# Designing an antibody Fv against a Flavobacterium DUF4296 domain-containing protein

Target sequence: MKKIFAFVVLFFAFTMNSFAQQEEVREEIALLAKSDAKEITEYLELGDTELSDFYRLFYYKHDELSKSTNEERKAVISKSVKASIEASITPDKLKKLNTNPKLFKKLTH

Starting Fv, with VH and VL each numbered sequentially: VH: QVQLQQSGAELVRPGASVTLSCKASGYNFILLDFHWVKQTPVHGLEWIGTIMPLLDITAYNQKFKGKAILTAGKSSSTAYMELRSLTSEDSAVYYCTGAHGNDDYWGQGTLVTVSA VL: DVVMTQTPLSLPVSLGDQASISCRSSQSIPQRPGLPGVHWYLQKPGQSPNLLIYKVSNRASGVPDRFSGSGSGTDFTLKISRVEAEDLGVYFCSQGNKRPYTFGGGTKLEIK

Structure prediction before any mutation:
């Protein structure tokens, strides 16, 4: 009786923890994406349209990286994100971003 | 299981304003992007604008700028659209949609009828 | 604005037929990470639109595998391998890459 009750309580606590962890991960991904999007748009002096578009890109980045189990997959994601950034900004803005390789690496990884 | 419940049908006079609401449940409100869409037989589906509570951004289709005003009540989990200076051209069904990631969810629509 | 042109406007079918709906854009709609691309919706009679296909070719949750999307550049296609009664209604394509976001004019799938 005592052992069966303790087992049931631990089982329900485990499943509730799993749902709470999933929700916390989704919110964390959104906040990381917002941070990256604000950082690039503030650095490059971009507007709300670009902020919105970069948020979607960085949500993709952080979500895919969170699911990735090996370095080869992560490298593919980083290369894709870098290419998308380069395609999304003017040559002058890209030149400015290239003068800050620390930031550019942070945004792509 | 995002659910969007829109406010009821409106019968209004030309020149008035109306505010439509879209209450979200089943997901964290601030993480949803809310789009408003107009449907008429003549023009089909038209994007009016988007409000993104997380980013504190509101964006409009230029066609609807000045006509529509989008706001969000985070404490009420409700997105709002005010339609101003109504004319017969504003008679339509108006949808809110809530989006995150690759998913989007549509409210049931609100019929607005502008009649003299 | 990116104009989305759907053909045909009306598609009469018999149950069990294959159906094909075309959506052509006035500008290229690239498929890249973070870009929504082309979506397909079904609006059944008396209902709001519902997502069928996102990012050109991905079925939304609960959408049967008789629905498939394909395309690139300016040409996009929705196919239904065997039409069922629940598939009847108006189909819309949309693009979400460039503002203003735009929809196709719709294709009514109806019984012959």
């Amino acid at each position: 009786m005592k052992k069966i009750f303790a087992f049931v309580v631990l089982f329900f606590a485990f499943t509730m923890n799993s749902f709470a962890q999933q929700e916390e991960v989704r919110e964390e991904i959104a906040l990381l994406a917002k941070s990256d999007a604000k950082e690039i748009t503030e650095y490059l002096e971009l507007g709300d349209t670009e902020l919105s578009d970069f948020y979607r890109l960085f949500y993709y980045k952080h979500d895919e990286l969170s699911k990735s189990t090996n370095e080869e997959r992560k490298a593919v994601i980083s290369k894709s994100v870098k290419a998308s950034i380069e395609a999304s900004i003017t040559p002058d803005k890209l030149k400015k971003l290239n003068t800050n390789p620390k930031l550019f690496k942070k945004l792509t990884h | 299981q995002v659910q969007l419940q829109q406010s009821g049908a409106e019968l209004v006079r030309p020149g008035a304003s109306v505010t439509l609401s879209c209450k979200a449940s089943g997901y964290n409100f601030i993480l949803l992007d809310f789009h408003w869409v107009k449907q008429t037989p003549v023009h089909g589906l038209e994007w009016i604008g988007t409000i993104m509570p997380l980013l504190d951004i509101t964006a409009y289709n230029q066609k609807f700028k000045g006509k529509a005003i989008l706001t969000a009540g985070k404490s009420s989990s409700t997105a709002y659209m005010e339609l101003r200076s109504l004319t017969s051209e504003d008679s339509a069904v108006y949808y809110c949609t809530g989006a995150h990631g690759n998913d989007d969810y549509w409210g049931q629509g609100t019929l607005v009828t502008v009649s003299a | 604005d990116v104009v989305m042109t759907q053909t045909p406007l009306s598609l009469p079918v018999s149950l069990g037929d294959q159906a094909s709906i075309s959506c052509r854009s006035s500008q290229s709609i690239p498929q890249r990470p973070g870009l929504p691309g082309v979506h397909w919706y079904l609006q059944k009679p008396g209902q709001s639109p519902n997502l069928l296909i996102y990012k050109v070719s991905n079925r939304a949750s609960g959408v049967p595998d008789r629905f498939s999307g394909s395309g690139s550049g300016t040409d996009f296609t929705l196919k239904i391998s065997r039409v069922e009664a629940e598939d009847l209604g108006v189909y819309f394509c949309s693009q979400g890459n460039k503002r203003p976001y735009t929809f196709g004019g719709g294709t009514k799938l109806e019984i012959k």

All structures and binding effects here come from computed models of the complex, not from measurements.

## Step 1: VL p.Arg32Ser

VL Arg32, in CDR-L1, grazes target Ser84 and Ala87. Is p.Arg32Ser expected to enhance or reduce affinity?

Prediction: Expected to reduce it sharply, so the parent stays. The variant has no reliable placement on the target, a loss that arginine's faint contacts do not explain.

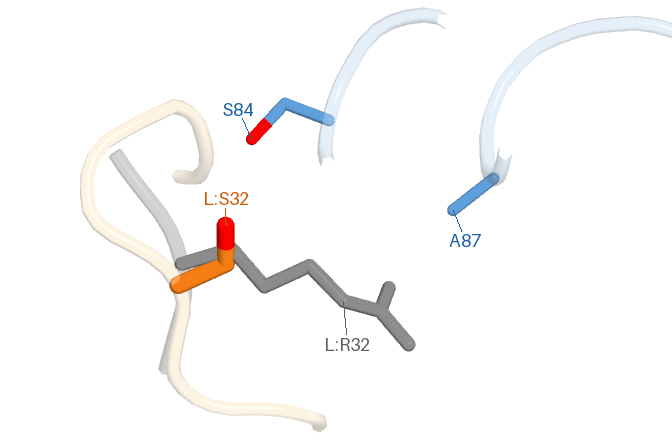
VL p.Arg32Ser overlaid on the parent's pose near target Ser84 and Ala87, with the old side chain gray, the new one orange and target residues blue. Each close-up shows one of several predicted models, with close polar atoms joined by dashes; a bond that most other predictions lack is treated as absent in the text.

## Step 2: VH p.Tyr27Ala

VH Tyr27, in CDR-H1, only brushes target Arg26. Is p.Tyr27Ala an upgrade?

Prediction: Yes, an upgrade, and it becomes the parent. Ala27 makes no lasting contact, but VH Leu31 now meets target Arg26, VH Leu55 meets target Ser52, and VL Arg32 settles against target Ala87. Removing the bulky ring may let other residues sit closer.

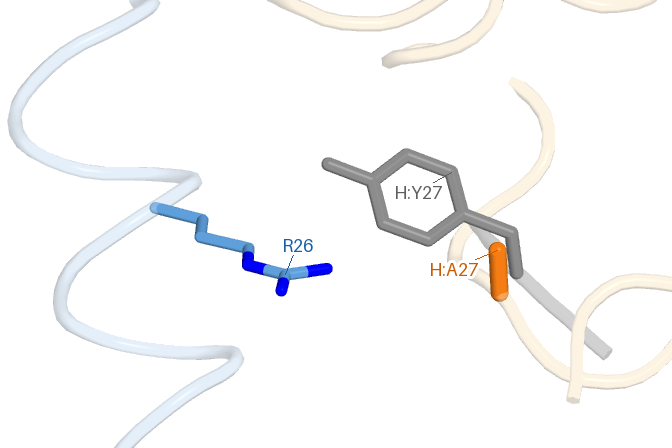
VH p.Tyr27Ala beside target Arg26.

## Step 3: VH p.Ile57Val and VL p.Pro33Glu

VH Ile57, in CDR-H2, lies against target Asp48, Leu51 and Ser52, while VL Pro33, in CDR-L1, rests on target Tyr60. Are p.Ile57Val and p.Pro33Glu together likely to reinforce the interaction?

Prediction: No, it is likely badly undermined, and neither change is kept. No dependable binding pose emerges. Replacing a rigid proline with a charged residue beside an aromatic ring could be costly, but this step cannot separate the changes.

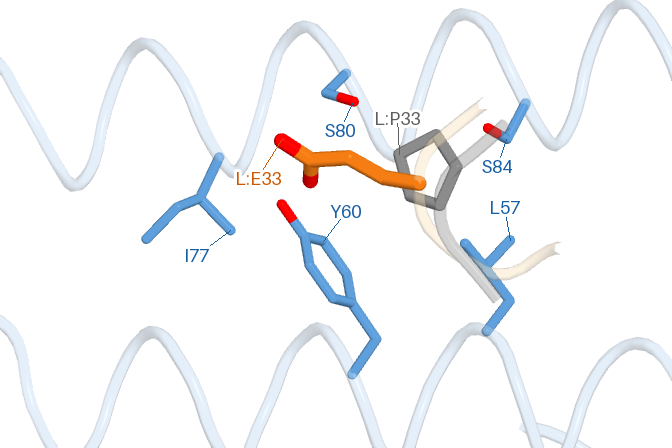
VL p.Pro33Glu overlaid on the parent's pose near target Leu57, Tyr60, Ile77, Ser80 and Ser84.

## Step 4: VH p.Asn28Phe

VH Asn28, in CDR-H1, lightly touches target Glu23 and Glu27. Is p.Asn28Phe expected to raise or lower affinity?

Prediction: Expected to lower it greatly, so Asn28 stays. The Fv's position becomes uncertain, perhaps because a large nonpolar ring suits these acidic neighbors poorly.

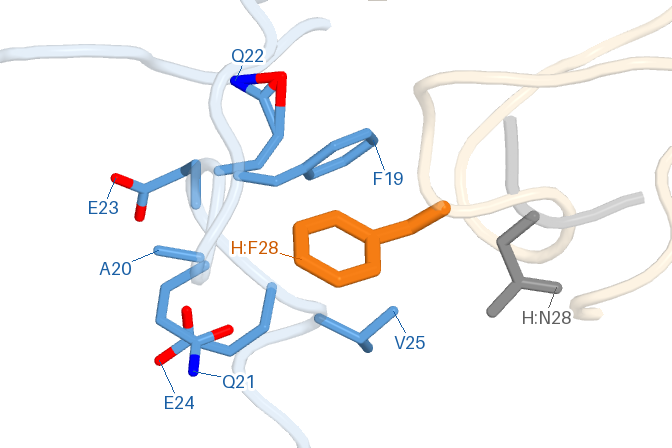
VH p.Asn28Phe with target residues Phe19 through Val25.

## Step 5: VH p.Leu54Ile

VH Leu54, in CDR-H2, nestles against target Ala30, Lys34 and Tyr55, with a backbone hydrogen bond to Lys34. Is p.Leu54Ile an upgrade?

Prediction: No, more of a sidegrade, and the parent stands. Ile54 keeps these contacts except the packing against Lys34, while neighboring contacts reshuffle. A similar hydrophobic side chain apparently serves about as well.

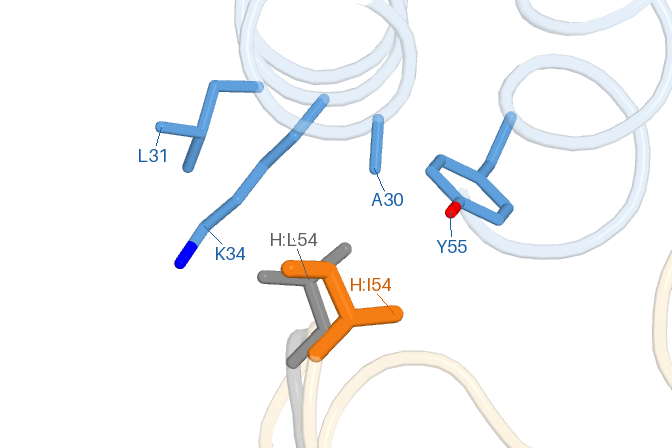
VH p.Leu54Ile among target Ala30, Leu31, Lys34 and Tyr55.

## Step 6: VL p.Pro33His

The ring of VL Pro33 sits against target Tyr60. Is p.Pro33His likely to reinforce the interaction?

Prediction: No, it is likely undermined, so Pro33 remains. His33 finds no steady partner and the Fv shifts, separating VH Leu31 from target Arg26 and breaking the hydrogen bond between VL Arg99 and target Ser52. Proline's compact rigidity may help seat this loop, which would also fit the glutamate result.

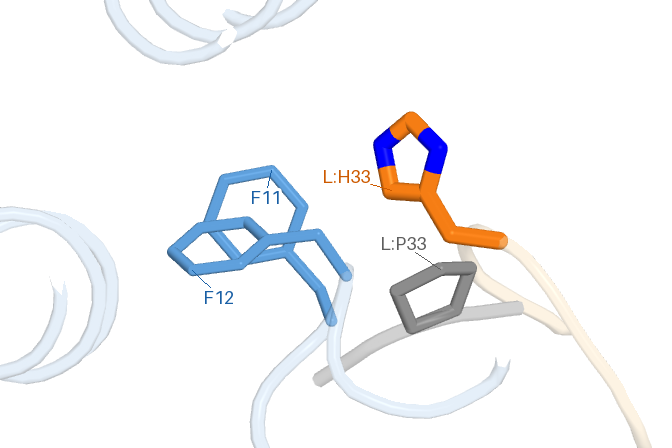
VL p.Pro33His near target Phe11 and Phe12, with the parent overlaid on the variant's pose.

## Step 7: VH p.Leu54Lys

VH Leu54 presents a nonpolar side chain to target Ala30, Lys34 and Tyr55. Is p.Leu54Lys expected to be affinity-enhancing or affinity-reducing?

Prediction: Expected to be reducing, and the change is dropped. Lys54 keeps the backbone bond and the Tyr55 contact but loses packing against Ala30 and Lys34. Elsewhere, VH Asn28 gains a hydrogen bond to target Glu27. Since isoleucine is tolerated, the likely problem is a positive charge in a hydrophobic spot beside target Lys34.

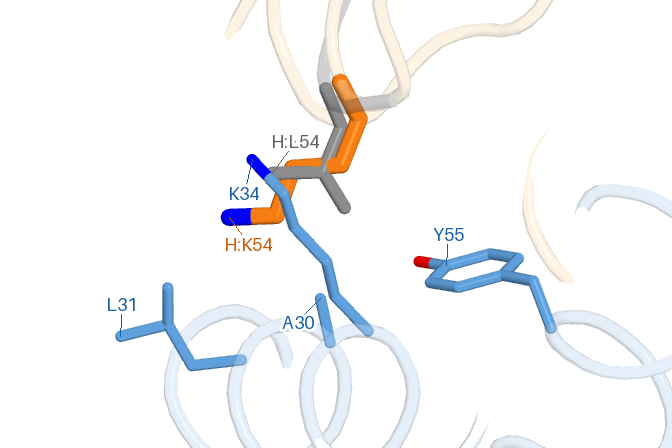
VH p.Leu54Lys among target Ala30, Leu31, Lys34 and Tyr55.

## Step 8: VH p.Met52Arg and VH p.Leu55Lys

In CDR-H2, VH Met52 touches target Ser52, and VH Leu55 lies against target Lys34, Ser52 and Tyr55. Is p.Met52Arg with p.Leu55Lys an upgrade?

Prediction: No, a major downgrade, and both are discarded. The model gives no trustworthy pose. Positive charges near target Lys34 plausibly spoil the hydrophobic patch, though neither change is tested alone.

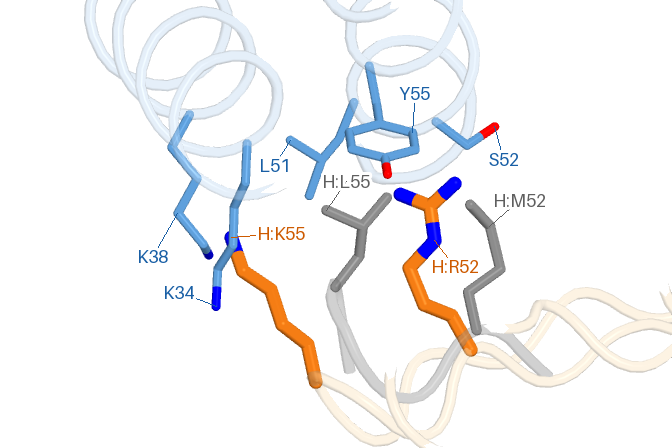
VH p.Met52Arg and p.Leu55Lys overlaid on the parent's pose near target Lys34, Lys38, Leu51, Ser52 and Tyr55.

## Step 9: VH p.Ala59Leu and VH p.His100Pro

VH Ala59, in CDR-H2, has no stable target contact. VH His100, in CDR-H3, leans on target Arg26 and Tyr59 and hydrogen-bonds to the latter. Are p.Ala59Leu and p.His100Pro likely to reinforce the interaction?

Prediction: Yes, likely reinforced, and both enter the parent. Leu59 reaches target Asp48, while Pro100 gives up histidine's contacts. VH Met52 gains target Tyr55 and VL Arg99 forms a salt bridge with target Asp53, although VH Leu55 and VL Arg32 lose their packing from step 2. Leucine's reach or a stiffer CDR-H3 may help, but the credit belongs to the pair.

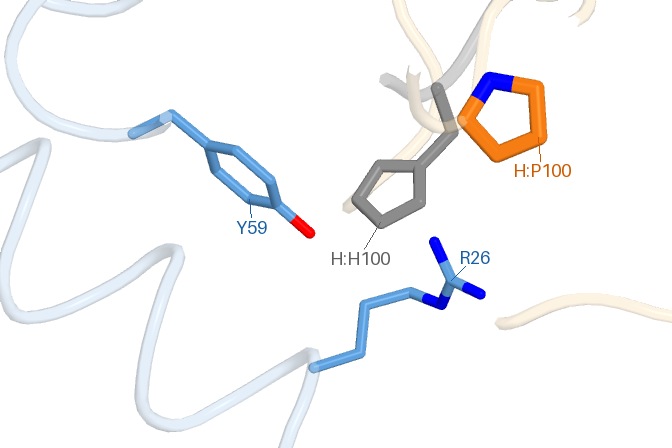
VH p.His100Pro beside target Arg26 and Tyr59.

## Step 10: VH p.Asp33Asn and VL p.Tyr101Phe

VH Asp33, in CDR-H1, has no consistent target partner, and VL Tyr101, in CDR-L3, skims target Arg56. Are p.Asp33Asn and p.Tyr101Phe expected to enhance or reduce affinity?

Prediction: Expected to reduce it severely, so the parent stays. Neither new residue holds the target, and the Fv moves, losing hydrogen bonds to target Glu23 and Ser52 and the contact of VH Leu55 with target Leu51. The removed charge, hydroxyl or both may help orient the loops.

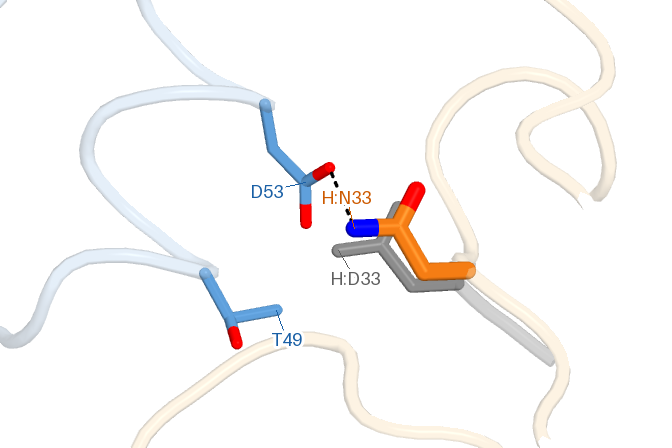
VH p.Asp33Asn near target Thr49 and Asp53, with the parent overlaid on the variant's pose.

## Step 11: VH p.Ile57Glu and VL p.Arg32Gln

VH Ile57 now contacts target Asp48 and Ser52, while VL Arg32 just reaches target Ser84 and Ala87. Is p.Ile57Glu with p.Arg32Gln an upgrade?

Prediction: No, a steep downgrade, and neither is retained. Glu57 lies against target Leu51 and the similarly charged Asp48, and Gln32 has no steady contact. Other binder residues lose their hold on target Asp48 and Ser52. Repulsion is a plausible cause, but so is losing Arg32, given step 1.

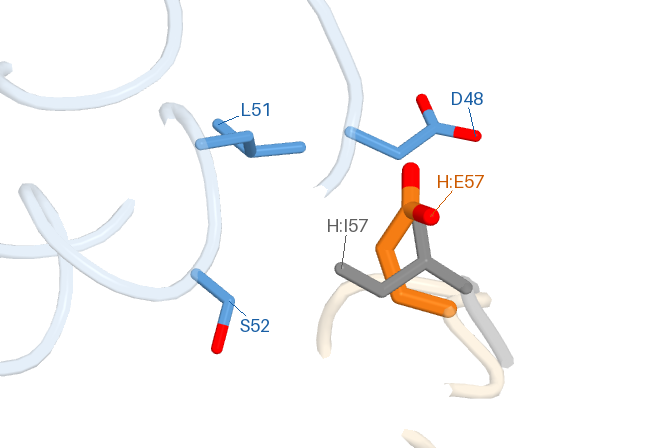
VH p.Ile57Glu beside target Asp48, Leu51 and Ser52.

## Step 12: VH p.Ile57Val

VH Ile57, against target Asp48 and Ser52, is now shortened with no accompanying change. Is p.Ile57Val likely to reinforce the interaction?

Prediction: No, likely left as is, and Ile57 stays. Val57 touches target Asp48 and Leu51, and VH Leu59 picks up target Thr49. A smaller nonpolar residue seems adequate, which points to VL p.Pro33Glu as the trouble in step 3, although the parent differs.

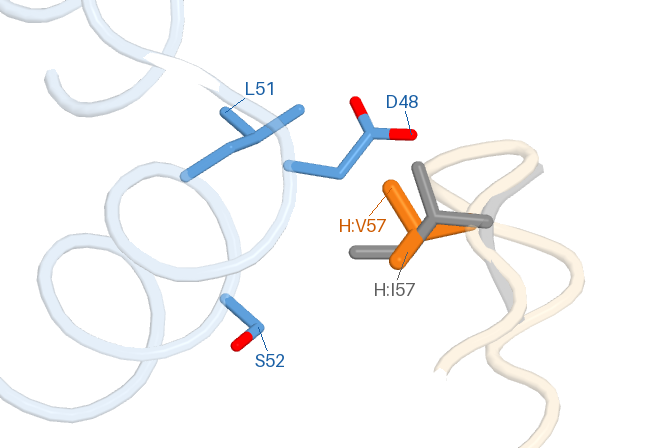
VH p.Ile57Val beside target Asp48, Leu51 and Ser52.

## Step 13: VH p.Asn28Gly

In this parent, VH Asn28 rests against target Glu23 and makes a backbone hydrogen bond to it. Is p.Asn28Gly expected to raise or lower affinity?

Prediction: Expected to do neither, so Asn28 remains. Gly28 only grazes Glu23, suggesting that those contacts are dispensable and that phenylalanine's nonpolar bulk is the difficulty in step 4.

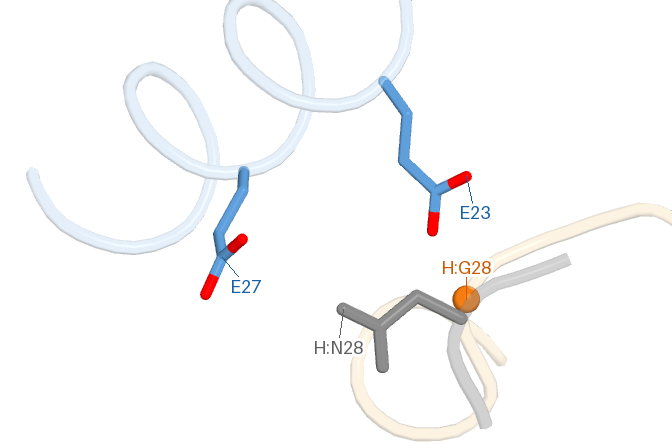
VH p.Asn28Gly near target Glu23 and Glu27.

## Step 14: VL p.Gly34Trp

VL Gly34, in CDR-L1, makes faint contact with target Arg56, Leu57 and Tyr60. Is p.Gly34Trp an upgrade?

Prediction: Yes, an upgrade, and it joins the parent. Trp34 spreads across target Leu57, Tyr60, Ser80 and Ser84. Its broad indole ring probably buries helical surface that glycine leaves uncovered.

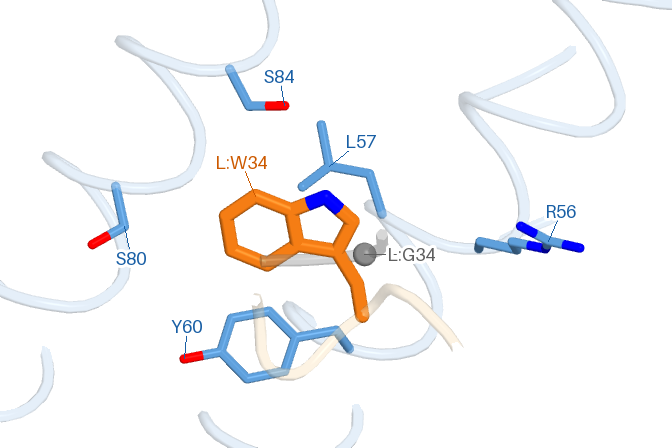
VL p.Gly34Trp among target Arg56, Leu57, Tyr60, Ser80 and Ser84.

## Step 15: VL p.Arg99Tyr

VL Arg99, in CDR-L3, forms a salt bridge with target Asp53 but sits near the positive target Arg56. Is p.Arg99Tyr likely to reinforce the interaction?

Prediction: No, likely much the same, so Arg99 stays. Tyr99 meets target Thr49 and hydrogen-bonds to target Ser52, which VH Ile57 releases. The new contacts and relief from repulsion may offset the lost salt bridge.

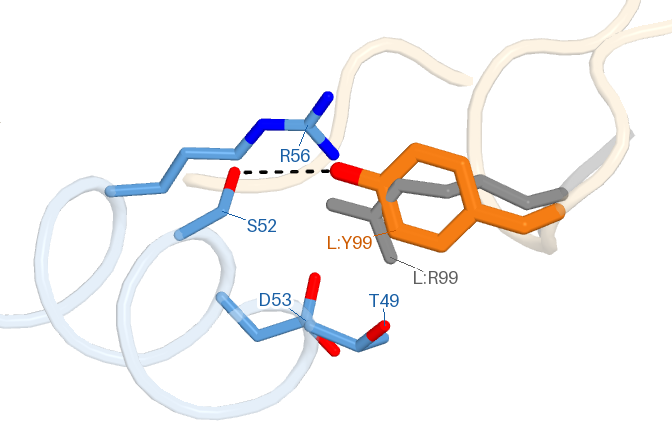
VL p.Arg99Tyr near target Thr49, Ser52, Asp53 and Arg56.

## Step 16: VL p.Leu35Trp

VL Leu35, in CDR-L1, brushes target Arg56. Is p.Leu35Trp expected to enhance or reduce affinity?

Prediction: Expected to do neither, and it is not adopted. Trp35 lies against target Asp53, a charged partner that probably offers a large ring little reward.

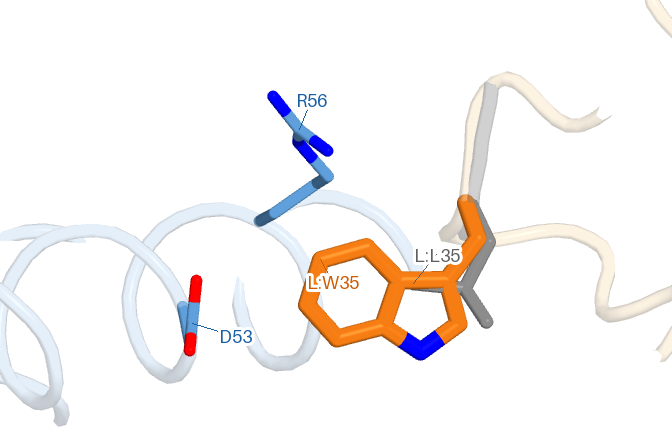
VL p.Leu35Trp beside target Asp53 and Arg56.

## Step 17: VL p.Asn97Tyr

VL Asn97, in CDR-L3, has marginal contact with target Arg56. Is p.Asn97Tyr an upgrade?

Prediction: No, a sidegrade, and the parent is unchanged. Tyr97 finds no lasting partner, and VL Gly96 loses its backbone hydrogen bond to target Arg56. The contacts do not explain why that loss is tolerated.

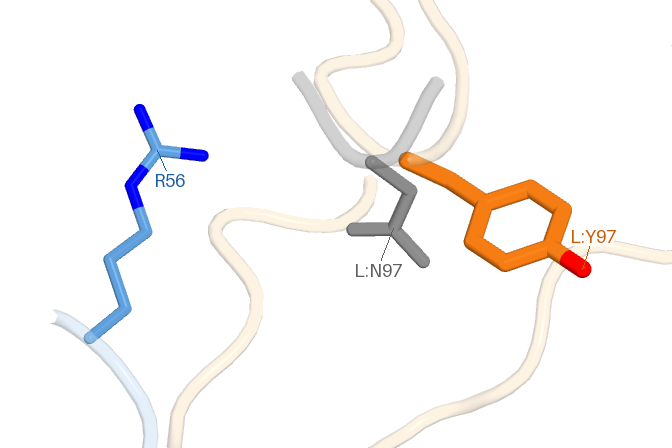
VL p.Asn97Tyr near target Arg56.

## Step 18: VL p.Gly96Gln

VL Gly96, in CDR-L3, hydrogen-bonds to target Arg56 through its backbone. Is p.Gly96Gln likely to reinforce the interaction?

Prediction: No, likely left as is, so Gly96 stays. Gln96 makes the same backbone bond, and its side chain appears to add nothing.

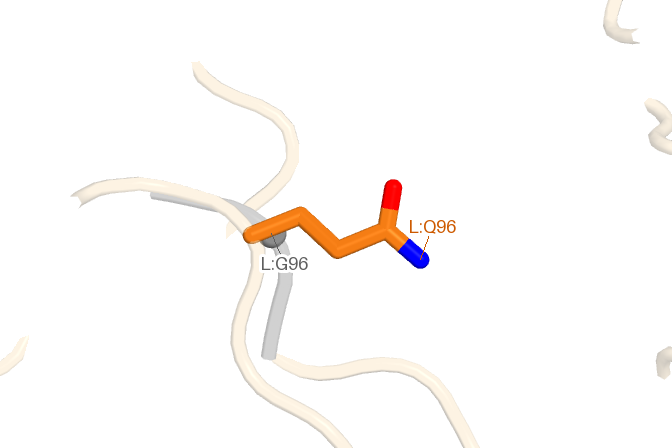
VL p.Gly96Gln, with no target residue close enough to be drawn.

## What the predictions favor

The best design carries VH p.Tyr27Ala, p.Ala59Leu and p.His100Pro with VL p.Gly34Trp. It is predicted to bind far better than the starting Fv, with a confidently modelled interface.

Final sequence: VH: QVQLQQSGAELVRPGASVTLSCKASGANFILLDFHWVKQTPVHGLEWIGTIMPLLDITLYNQKFKGKAILTAGKSSSTAYMELRSLTSEDSAVYYCTGAPGNDDYWGQGTLVTVSA VL: DVVMTQTPLSLPVSLGDQASISCRSSQSIPQRPWLPGVHWYLQKPGQSPNLLIYKVSNRASGVPDRFSGSGSGTDFTLKISRVEAEDLGVYFCSQGNKRPYTFGGGTKLEIK

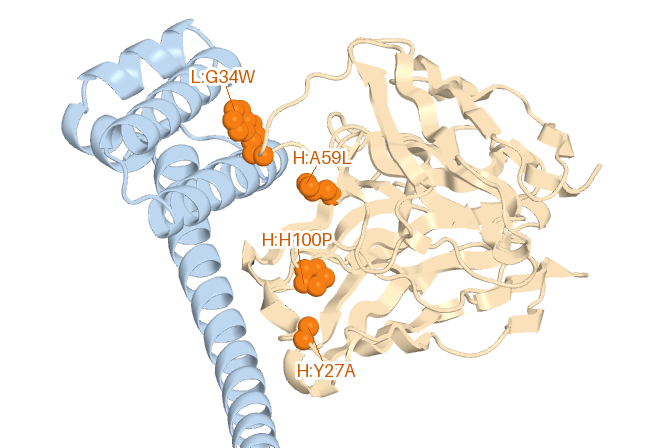
The final complex, with the target pale blue, the binder pale orange and side chains that differ from the start as orange spheres.

In VH, the predictions favor a hydrophobic CDR-H2, where Met52, Leu54, Leu55, Ile57 and Leu59 cover target Ala30, Lys34, Asp48, Leu51, Ser52 and Tyr55. Similar nonpolar residues are tolerated at VH 54 and 57, whereas every variant adding charge to this loop fares worse, though only Lys54 is tested alone. Small residues suit VH 27 and 28.

In VL, they favor rigid Pro33 and aromatic Trp34 against target Tyr60, with Pro36, the Gly96 backbone and Tyr101 engaging target Arg56. VL 99 accepts either arginine paired with target Asp53 or tyrosine bonded to target Ser52. Added bulk helps at VL 34 but brings no predicted gain at VL 35, 96 or 97. Finally, the predictions argue against replacing VL Arg32, or changing VH Asp33 and VL Tyr101 together, however modest their contacts look.